Designing a minibinder against a bacterial plasmid stabilization system protein

The target is a bacterial plasmid stabilization system protein, or possibly one domain of it.

Target sequence: MKIKILDEAEKDIAIGVYFYESQSEGLGKYFLDSIFSDIESLHIYAGVHIIISDYYRLLSKRFPFSIYYKIKNKIIYIYAVLDCRKKPSWIQERLFN

Starting binder: MTLIDRLIAGFSDEIEELSPEAQKRFEEIAYHQFEIPPGYDDDDILPIMKEERKADIKHLIELLKKEQ

Structure prediction before any mutation:
């Protein structure tokens, strides 16, 4: 299955990269590589994850982030990559717009 | 020993209700998708991540029950 990362999810990842790089030199790259590794796992495991608000939710293996995706016409669309520590209302707002 | 091992142990009765094939598939998926890297333990992970992992495991069991 092909994977497409939507613009808003790309922005989510970039924000995370900036945040973690500000915490420690090189941590932003580690975050980026880890999130992409999580996303790449969907070539094998797409569809096995829990459904939250009509999205599949993949929990990142190495960071406290959730990856929200849908499967449409055999394409995996990554809609959001969100910090698990954010308020539930903010997460819902991202998923329902 | 690991967080995922302890969480899976809490669902042992439900997992045993799966066919042997589904149990093998459960283990493959759970340890690849839900495992937390070495160096973390229960005290180091956010409580919300632990509850979300429990929900992941519960959902996977229900999914595999439907497929067997």
């Amino acid at each position: 299955m092909k994977i497409k990362i939507l613009d808003e999810a790309e922005k989510d990842i970039a924000i995370g990269v900036y945040f973690y790089e500000s915490q420690s030199e090189g941590l932003g790259k580690y975050f980026l590589d880890s999130i992409f590794s999580d996303i790449e796992s969907l070539h094998i495991y797409a569809g096995v994850h829990i459904i939250i608000s009509d999205y599949y939710r993949l929990l990142s293996k190495r960071f406290p982030f959730s990856i929200y995706y849908k499967i449409k016409n055999k394409i995996i669309y990554i809609y959001a990559v969100l910090d698990c520590r954010k308020k539930p209302s903010w997460i819902q707002e991202r998923l329902f717009n | 020993m690991t967080l995922i091992d302890r969480l899976i142990a809490g669902f042992s009765d439900e997992i045993e209700e799966l066919s042997p094939e589904a149990q093998k598939r459960f283990e493959e998926i759970a340890y690849h998708q839900f495992e937390i890297p070495p160096g973390y333990d229960d005290d180091d992970i956010l409580p919300i991540m632990k509850e979300e992992r429990k929900a992941d495991i519960k959902h996977l069991i229900e999914l595999l029950k439907k497929e067997q």

All structures and binding effects described here are predicted by computation, and none has been measured in a laboratory.

1. The binder's Glu52, in helix 3, lies against target Arg57 and Leu59 and forms a salt bridge with that arginine. Is an E52L design at least as good as the start? Yes, it is predicted to surpass it and becomes the running best. Leu52 keeps both neighbours and a backbone hydrogen bond to Arg57, and also reaches target Cys84. Nonpolar packing here seems worth more than the salt bridge.

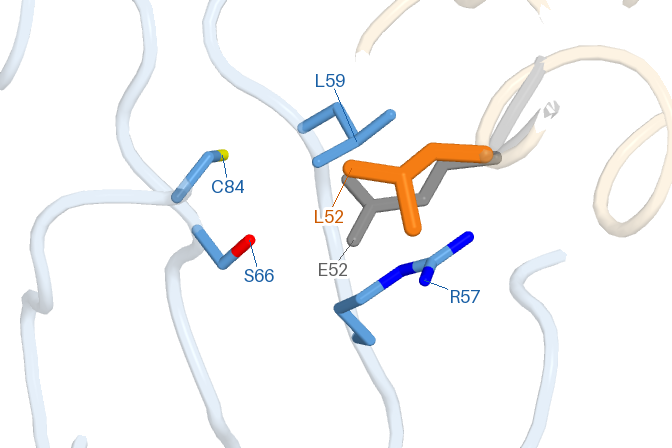
E52L, with the old side chain in gray, the new one in orange, and target Arg57, Leu59, Ser66 and Cys84 in blue. Here and below, any dashes link polar atoms that lie close in one sampled model; only those that persist from model to model count as bonds in the text.

2. In the binder, Gln33 of helix 2 hydrogen-bonds to target Ser41 and His49 and rests on Tyr45, while the loop's Glu35 grazes target Lys61. If Q33M+E35Q were the only difference from the running best, would binding stay the same? No, predicted binding falls sharply. Met33 touches Tyr45 and His49 without either hydrogen bond, and Gln35 stays peripheral. The lost bonds are the likely cause, though this design cannot separate the mutations.

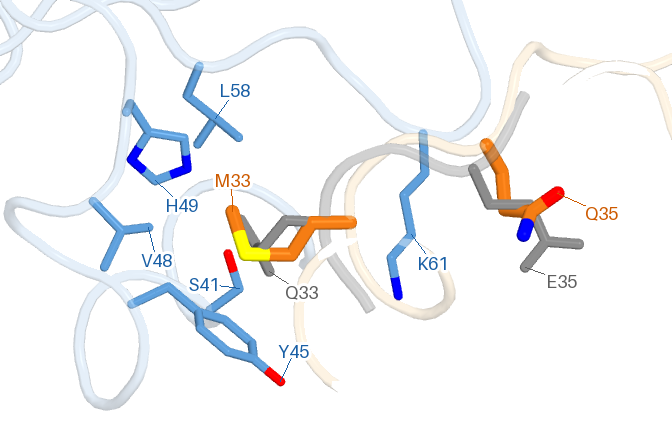
Q33M+E35Q, with target Ser41, Tyr45, His49 and Lys61.

3. The binder's Leu52 sits among target Arg57, Leu59 and Cys84, and its Ala55, a turn along, just reaches target Ile50 and Arg57. Should L52F+A55I be avoided? Yes, the predicted loss is large. The binder cannot be placed reliably on the target, so its new contacts are unknown. Two larger side chains may crowd this face of helix 3.

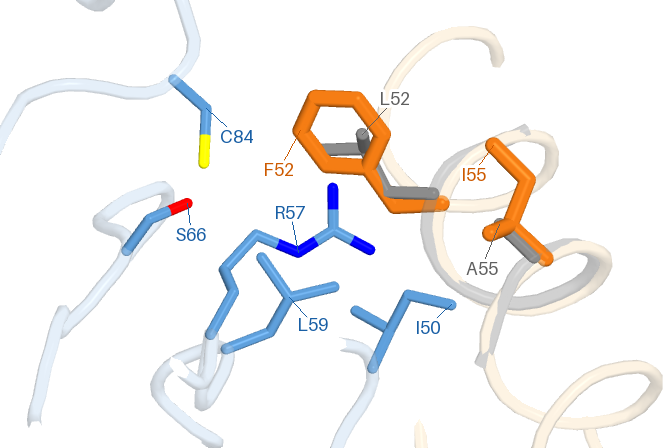
L52F+A55I, with target Ile50, Arg57, Leu59 and Cys84.

4. Binder His32, in helix 2, leans on target Tyr45 and hydrogen-bonds through its backbone to Lys61, while binder Leu52 meets target Arg57, Leu59 and Cys84. Does H32Y+L52W improve binding, or is it a liability? It is predicted to be a serious liability. Both new rings keep their packing partners, but both positions lose their backbone hydrogen bonds, and binder Met49 leaves target Pro64. The added bulk may shift how the helices sit.

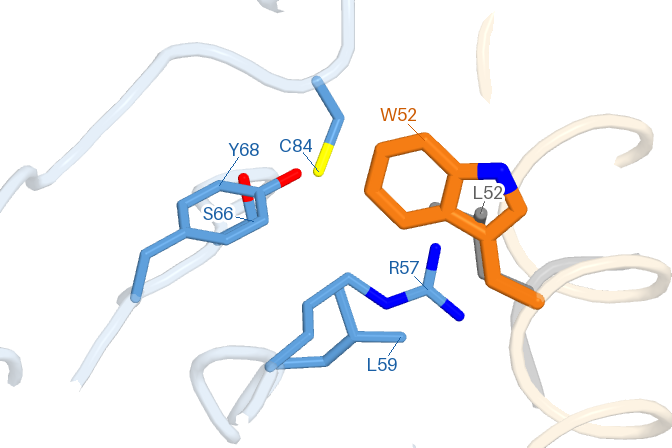
L52W among target Arg57, Leu59, Tyr68 and Cys84.

5. Binder Lys24, in helix 2, has no lasting contact with the target, and binder Ile48, in helix 3, only brushes target Cys84 and Arg85. Does K24A+I48L measure up to the running best? Yes, its computed binding is better, and both mutations carry forward. Ala24 remains off the interface, while Leu48 settles against Cys84. Leucine's shape may fit better, although alanine could also help by favouring the helix.

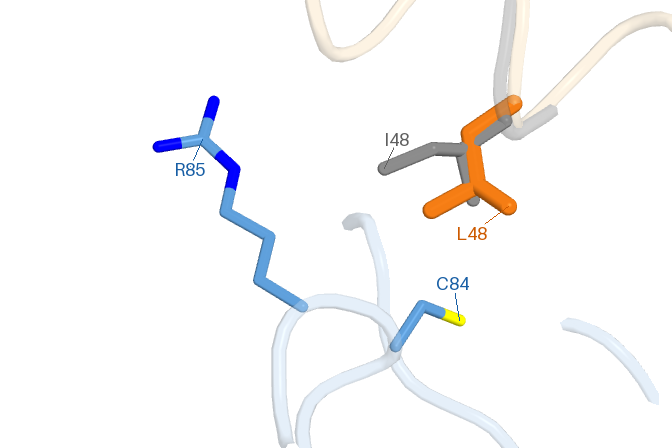
I48L beside target Cys84 and Arg85.

6. Binder Glu35 skims target Lys61, and binder Ile45, in helix 3, rests on target Pro64 and Arg85. Would binding be unchanged with E35D+I45D? Yes, it is predicted to be about the same, so the running best stands. Asp35 stays peripheral, while Asp45 gives up Pro64 and adds a salt bridge to Arg85. These and several shifts nearby may cancel out.

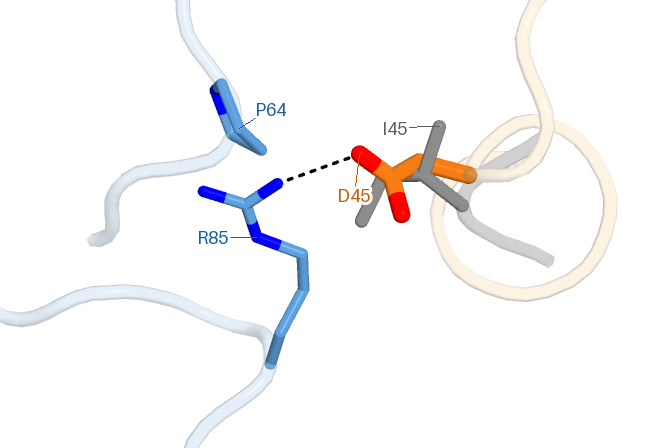
I45D beside target Pro64 and Arg85.

7. The binder's loop residue Tyr40 lightly touches target Arg62, Phe63 and Pro64, and its Leu63, in helix 3, lies on target Val48. Is Y40D+L63W a pair to avoid? Yes, modelled binding drops. Asp40 has no stable target partner, and Trp63 still meets only Val48. Losing the ring beside a largely nonpolar patch may be costly, as may bulk that finds no new partner.

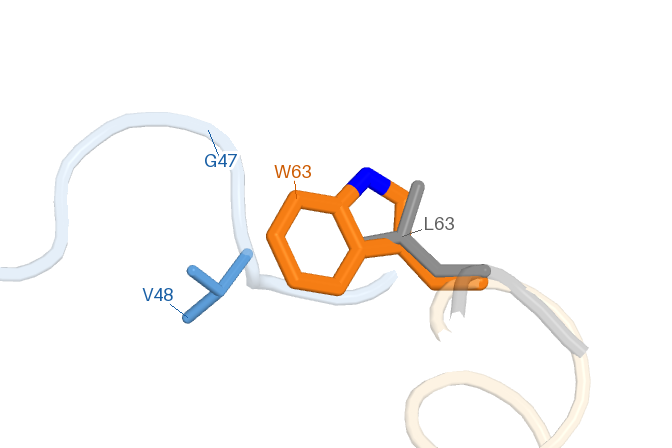
L63W near target Gly47 and Val48.

8. Binder His32 contacts target Tyr45 with its ring and Lys61 with its backbone, and binder Glu35 hardly reaches that lysine. Does H32N+E35Q help or hurt? It is predicted to help, giving a new running best. Asn32 both touches and hydrogen-bonds to Tyr45, while Gln35 brushes target Ser60 and Lys61. The binder's loop also gains contacts, though its Leu63 eases off target Val48. The new hydrogen bond is a plausible reason, but neither mutation is tested alone.

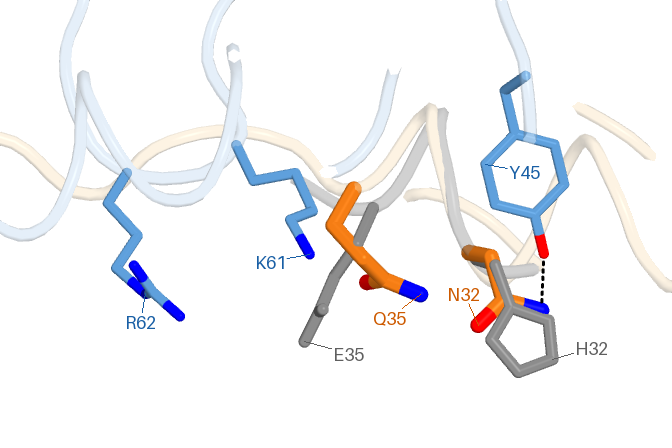
H32N+E35Q, with target Tyr45, Lys61 and Arg62.

9. Binder Asn32 hydrogen-bonds to target Tyr45, while binder His59, in helix 3, bonds to the backbone of target His49 and touches Ile50. With the running best as the bar, does N32Y+H59F clear it? No, it is predicted to fall short. Tyr32 lies against Tyr45, and Phe59 against target His49, Ile50 and Ile51, but both hydrogen bonds are gone. Aromatic packing apparently does not repay their loss.

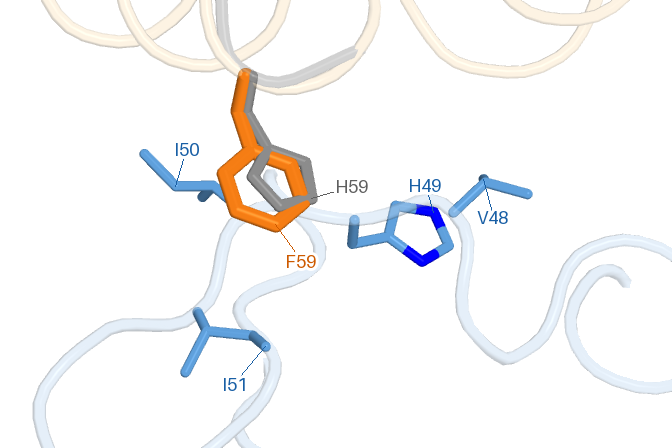
H59F, with target Val48, His49, Ile50 and Ile51.

10. The binder's Ile4, in helix 1, makes no sustained target contact, and its loop residue Ile36 grazes target Lys61. If only I4L+I36L changed, would binding stay level? No, predicted binding increases, and both mutations join the running best. Neither leucine gains a contact. Elsewhere, binder Tyr40 settles on target Pro64, while binder Pro37 and Pro38 loosen from the target loop around Arg62. The contacts do not clearly explain the gain.

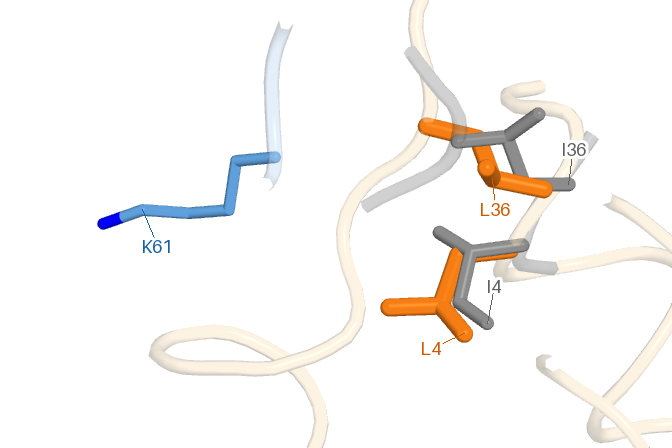
I4L+I36L, with target Lys61.

11. Binder Asn32 now hydrogen-bonds to target Tyr45 and, through its backbone, to target Lys61. Should N32R be avoided? Yes, binding is expected to weaken. Arg32 still lies on Tyr45 but makes neither bond, and binder Tyr40 slips off target Phe63. This single mutation suggests that a short amide suits the site better than a long, charged side chain.

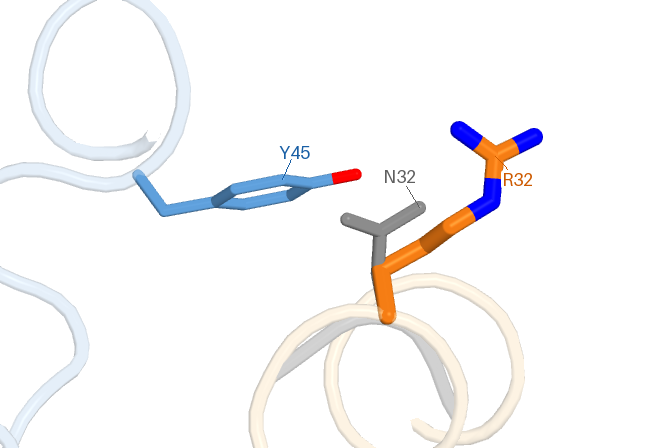
N32R beside target Tyr45.

12. Binder Tyr40 rests on target Phe63 and Pro64, while binder Arg53, in helix 3, touches target Leu59 and hydrogen-bonds to its backbone. Is Y40A+R53L an improvement or a liability? It is a predicted liability. Ala40 loses touch with the target, and Leu53 keeps the packing without the hydrogen bond. Either loss could matter, and renewed contacts from binder Pro37 and Pro38 appear not to compensate.

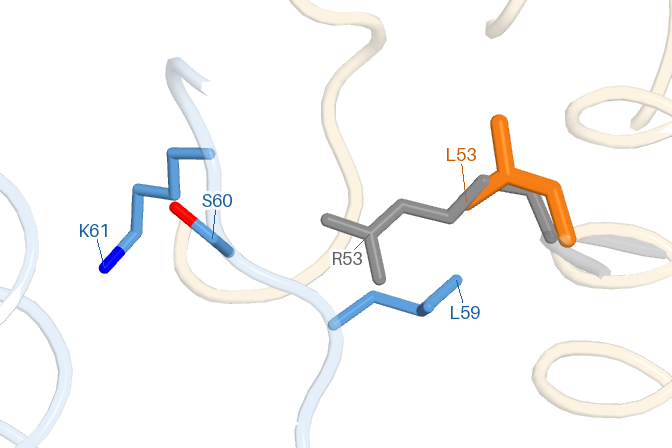
R53L, with target Leu59, Ser60 and Lys61.

13. Binder Leu48 sits against target Cys84. Does an L48Y design at least match the running best? No, its computed binding is weaker. Tyr48 meets the same cysteine, so the contacts offer no clear explanation. A rigid ring with a polar tip may fit less comfortably than leucine.

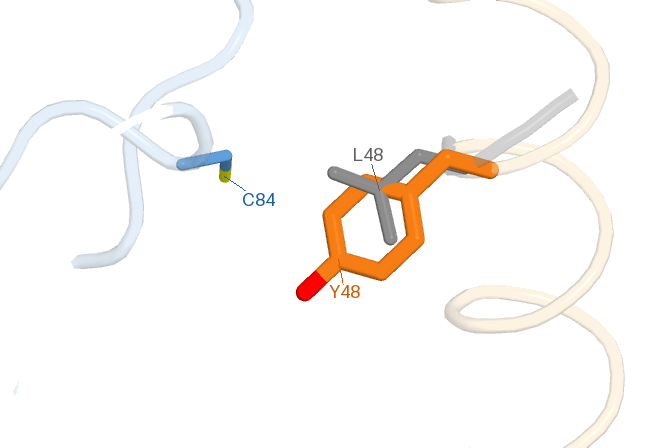
L48Y beside target Cys84.

14. Binder Gln33 hydrogen-bonds to target Ser41 and His49 and touches Tyr45. With Q33M as the sole difference, would binding remain the same? No, it is predicted to decrease greatly. Met33 touches all three residues but bonds to none, and binder Glu28 loses its hydrogen bond to Tyr45. Methionine is close to glutamine in size, which points to the amide's hydrogen bonding as the important feature.

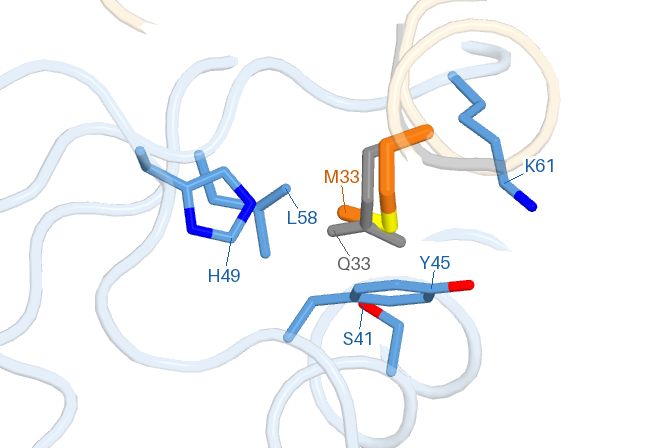
Q33M among target Ser41, Tyr45 and His49.

15. Binder Leu63 now makes only glancing contact with target Gly47 and Val48. Is L63Y best left out? Yes, predicted binding declines. Tyr63 does settle against Val48, but binder Tyr40 loses target Phe63. A bigger residue at this end of the interface may disturb the fit elsewhere.

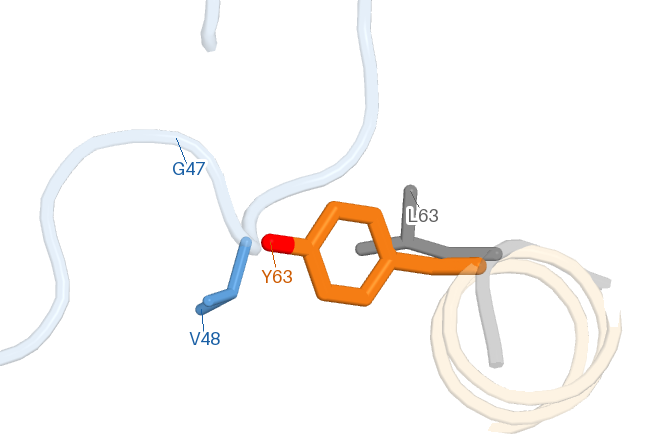
L63Y near target Gly47 and Val48.

16. Does L63P, at the same lightly engaged binder leucine beside target Gly47 and Val48, strengthen binding or undermine it? It severely undermines modelled binding. Pro63 keeps no regular contact with the target. So small a contact loss seems unlikely to account for the drop. More probably proline, which lacks the backbone hydrogen that a helix needs, distorts helix 3.

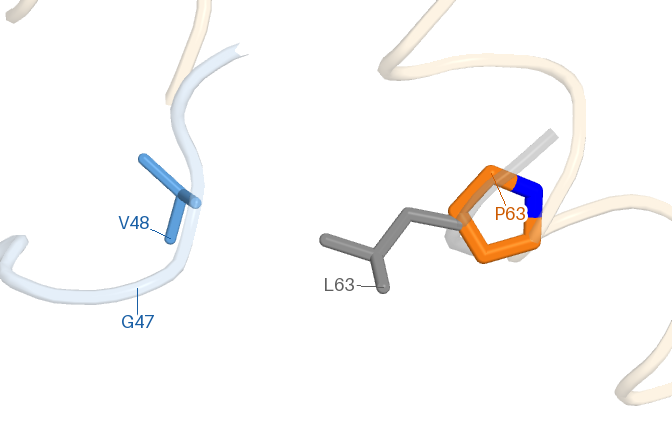
L63P near target Gly47 and Val48.

17. Binder Leu52 nestles against target Arg57, Leu59 and Cys84, and binder Asp56 forms a salt bridge with that arginine. Can L52M+D56P hold its own against the running best? No, it is predicted to fall far short, and no dependable bound arrangement emerges. Proline removes the charge and probably disrupts the middle of helix 3, though methionine's share cannot be separated.

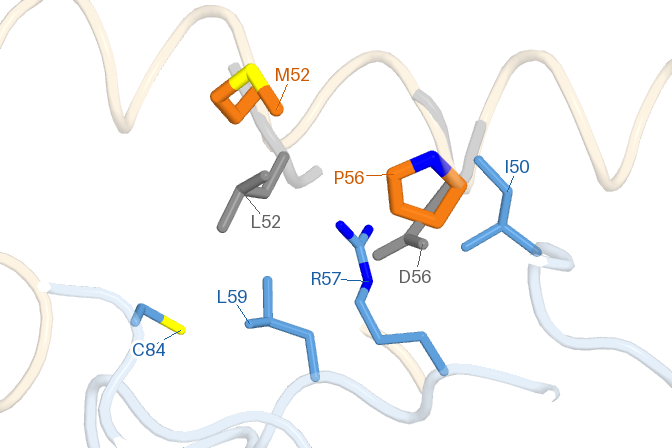
L52M+D56P overlaid on the earlier design's pose, with target Ile50, Arg57, Leu59 and Cys84.

18. Pro37, in the binder's loop, only skims target Lys61 and Arg62. Would P37Q alone leave binding as it is? No, computed binding decreases. Yet Gln37 gains a backbone-to-backbone hydrogen bond with Lys61 and also bonds to Arg62, while binder Tyr40 loses target Pro64 amid other loop shifts. Proline's stiffness may be worth more than the added bonds.

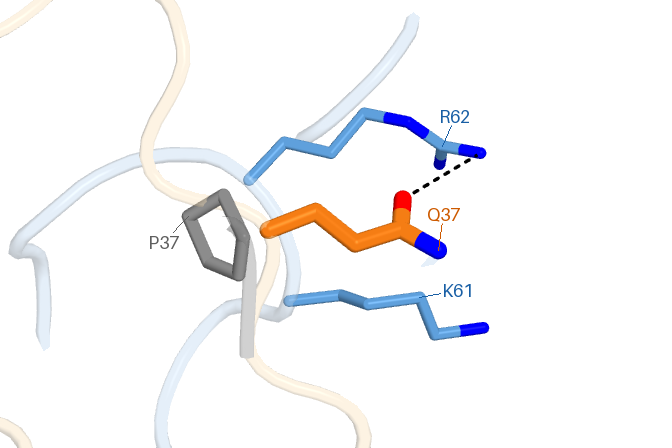
P37Q beside target Lys61 and Arg62.

19. The binder's Gln33 hydrogen-bonds to target Ser41 and His49, and its loop residue Asp42 forms a salt bridge with target Arg85. Should Q33R+D42L be avoided? Yes, predicted binding drops steeply. Arg33 keeps the Ser41 bond and gains a salt bridge to target Asp38, but loses His49 and brings its positive charge close to target Lys61. Leu42 finds no partner. Repulsion and the lost polar contacts could all contribute.

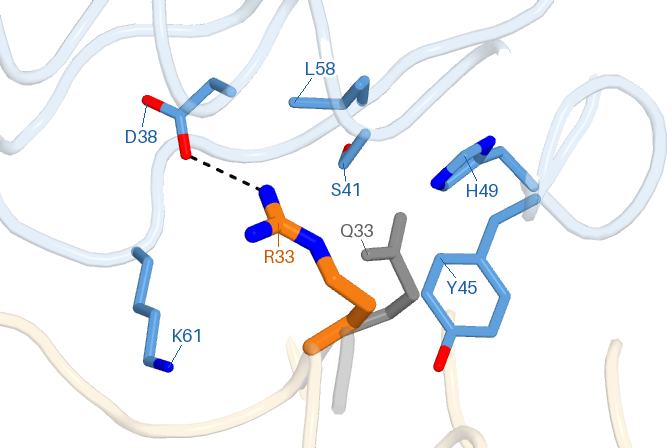
Q33R among target Asp38, Ser41, Tyr45, His49 and Lys61.

The best overall is design 10, which carries I4L+K24A+H32N+E35Q+I36L+I48L+E52L. It is predicted to bind far better than the start, and its interface is modelled with confidence.

Final binder: MTLLDRLIAGFSDEIEELSPEAQARFEEIAYNQFQLPPGYDDDDILPLMKELRKADIKHLIELLKKEQ

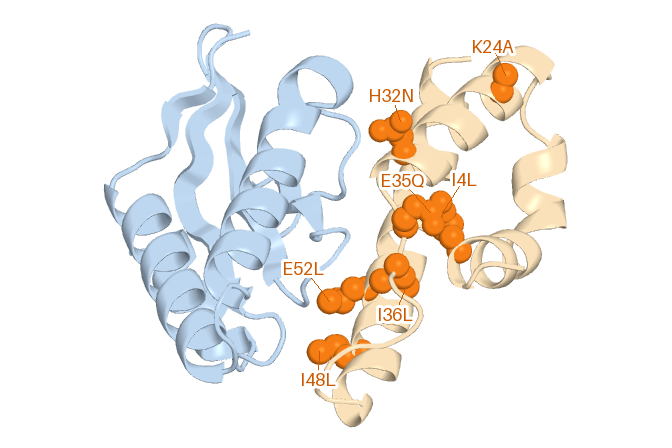
The final complex, with the target in pale blue, the binder in pale orange and the side chains that differ from the start as orange spheres.

What does this target want from a binder? Along helix 3, the predictions favour medium-sized nonpolar side chains: binder Leu48, Met49 and Leu52 together cover target Leu59, Pro64 and Cys84. Polar contacts border that patch, with binder Asp42 and Asp56 pairing with target Arg85 and Arg57, and binder Arg53 and His59 bonding to the target's backbone. These polar residues are changed only alongside other mutations, so their individual worth is uncertain.

On helix 2, the predictions favour neutral amides, above all Gln33 facing target Ser41 and His49, along with Asn32 facing target Tyr45. In the binder's loop they favour keeping Pro37 and probably Tyr40, whose ring lies on target Phe63 and Pro64.

They weigh against proline within helix 3, arginine in place of either amide, and trading the hydrogen bonds of Gln33 for packing alone. Designs with larger aromatic residues at binder positions 32, 48, 52 or 63 are also predicted to bind less well, although only positions 48 and 63 show this through single mutations.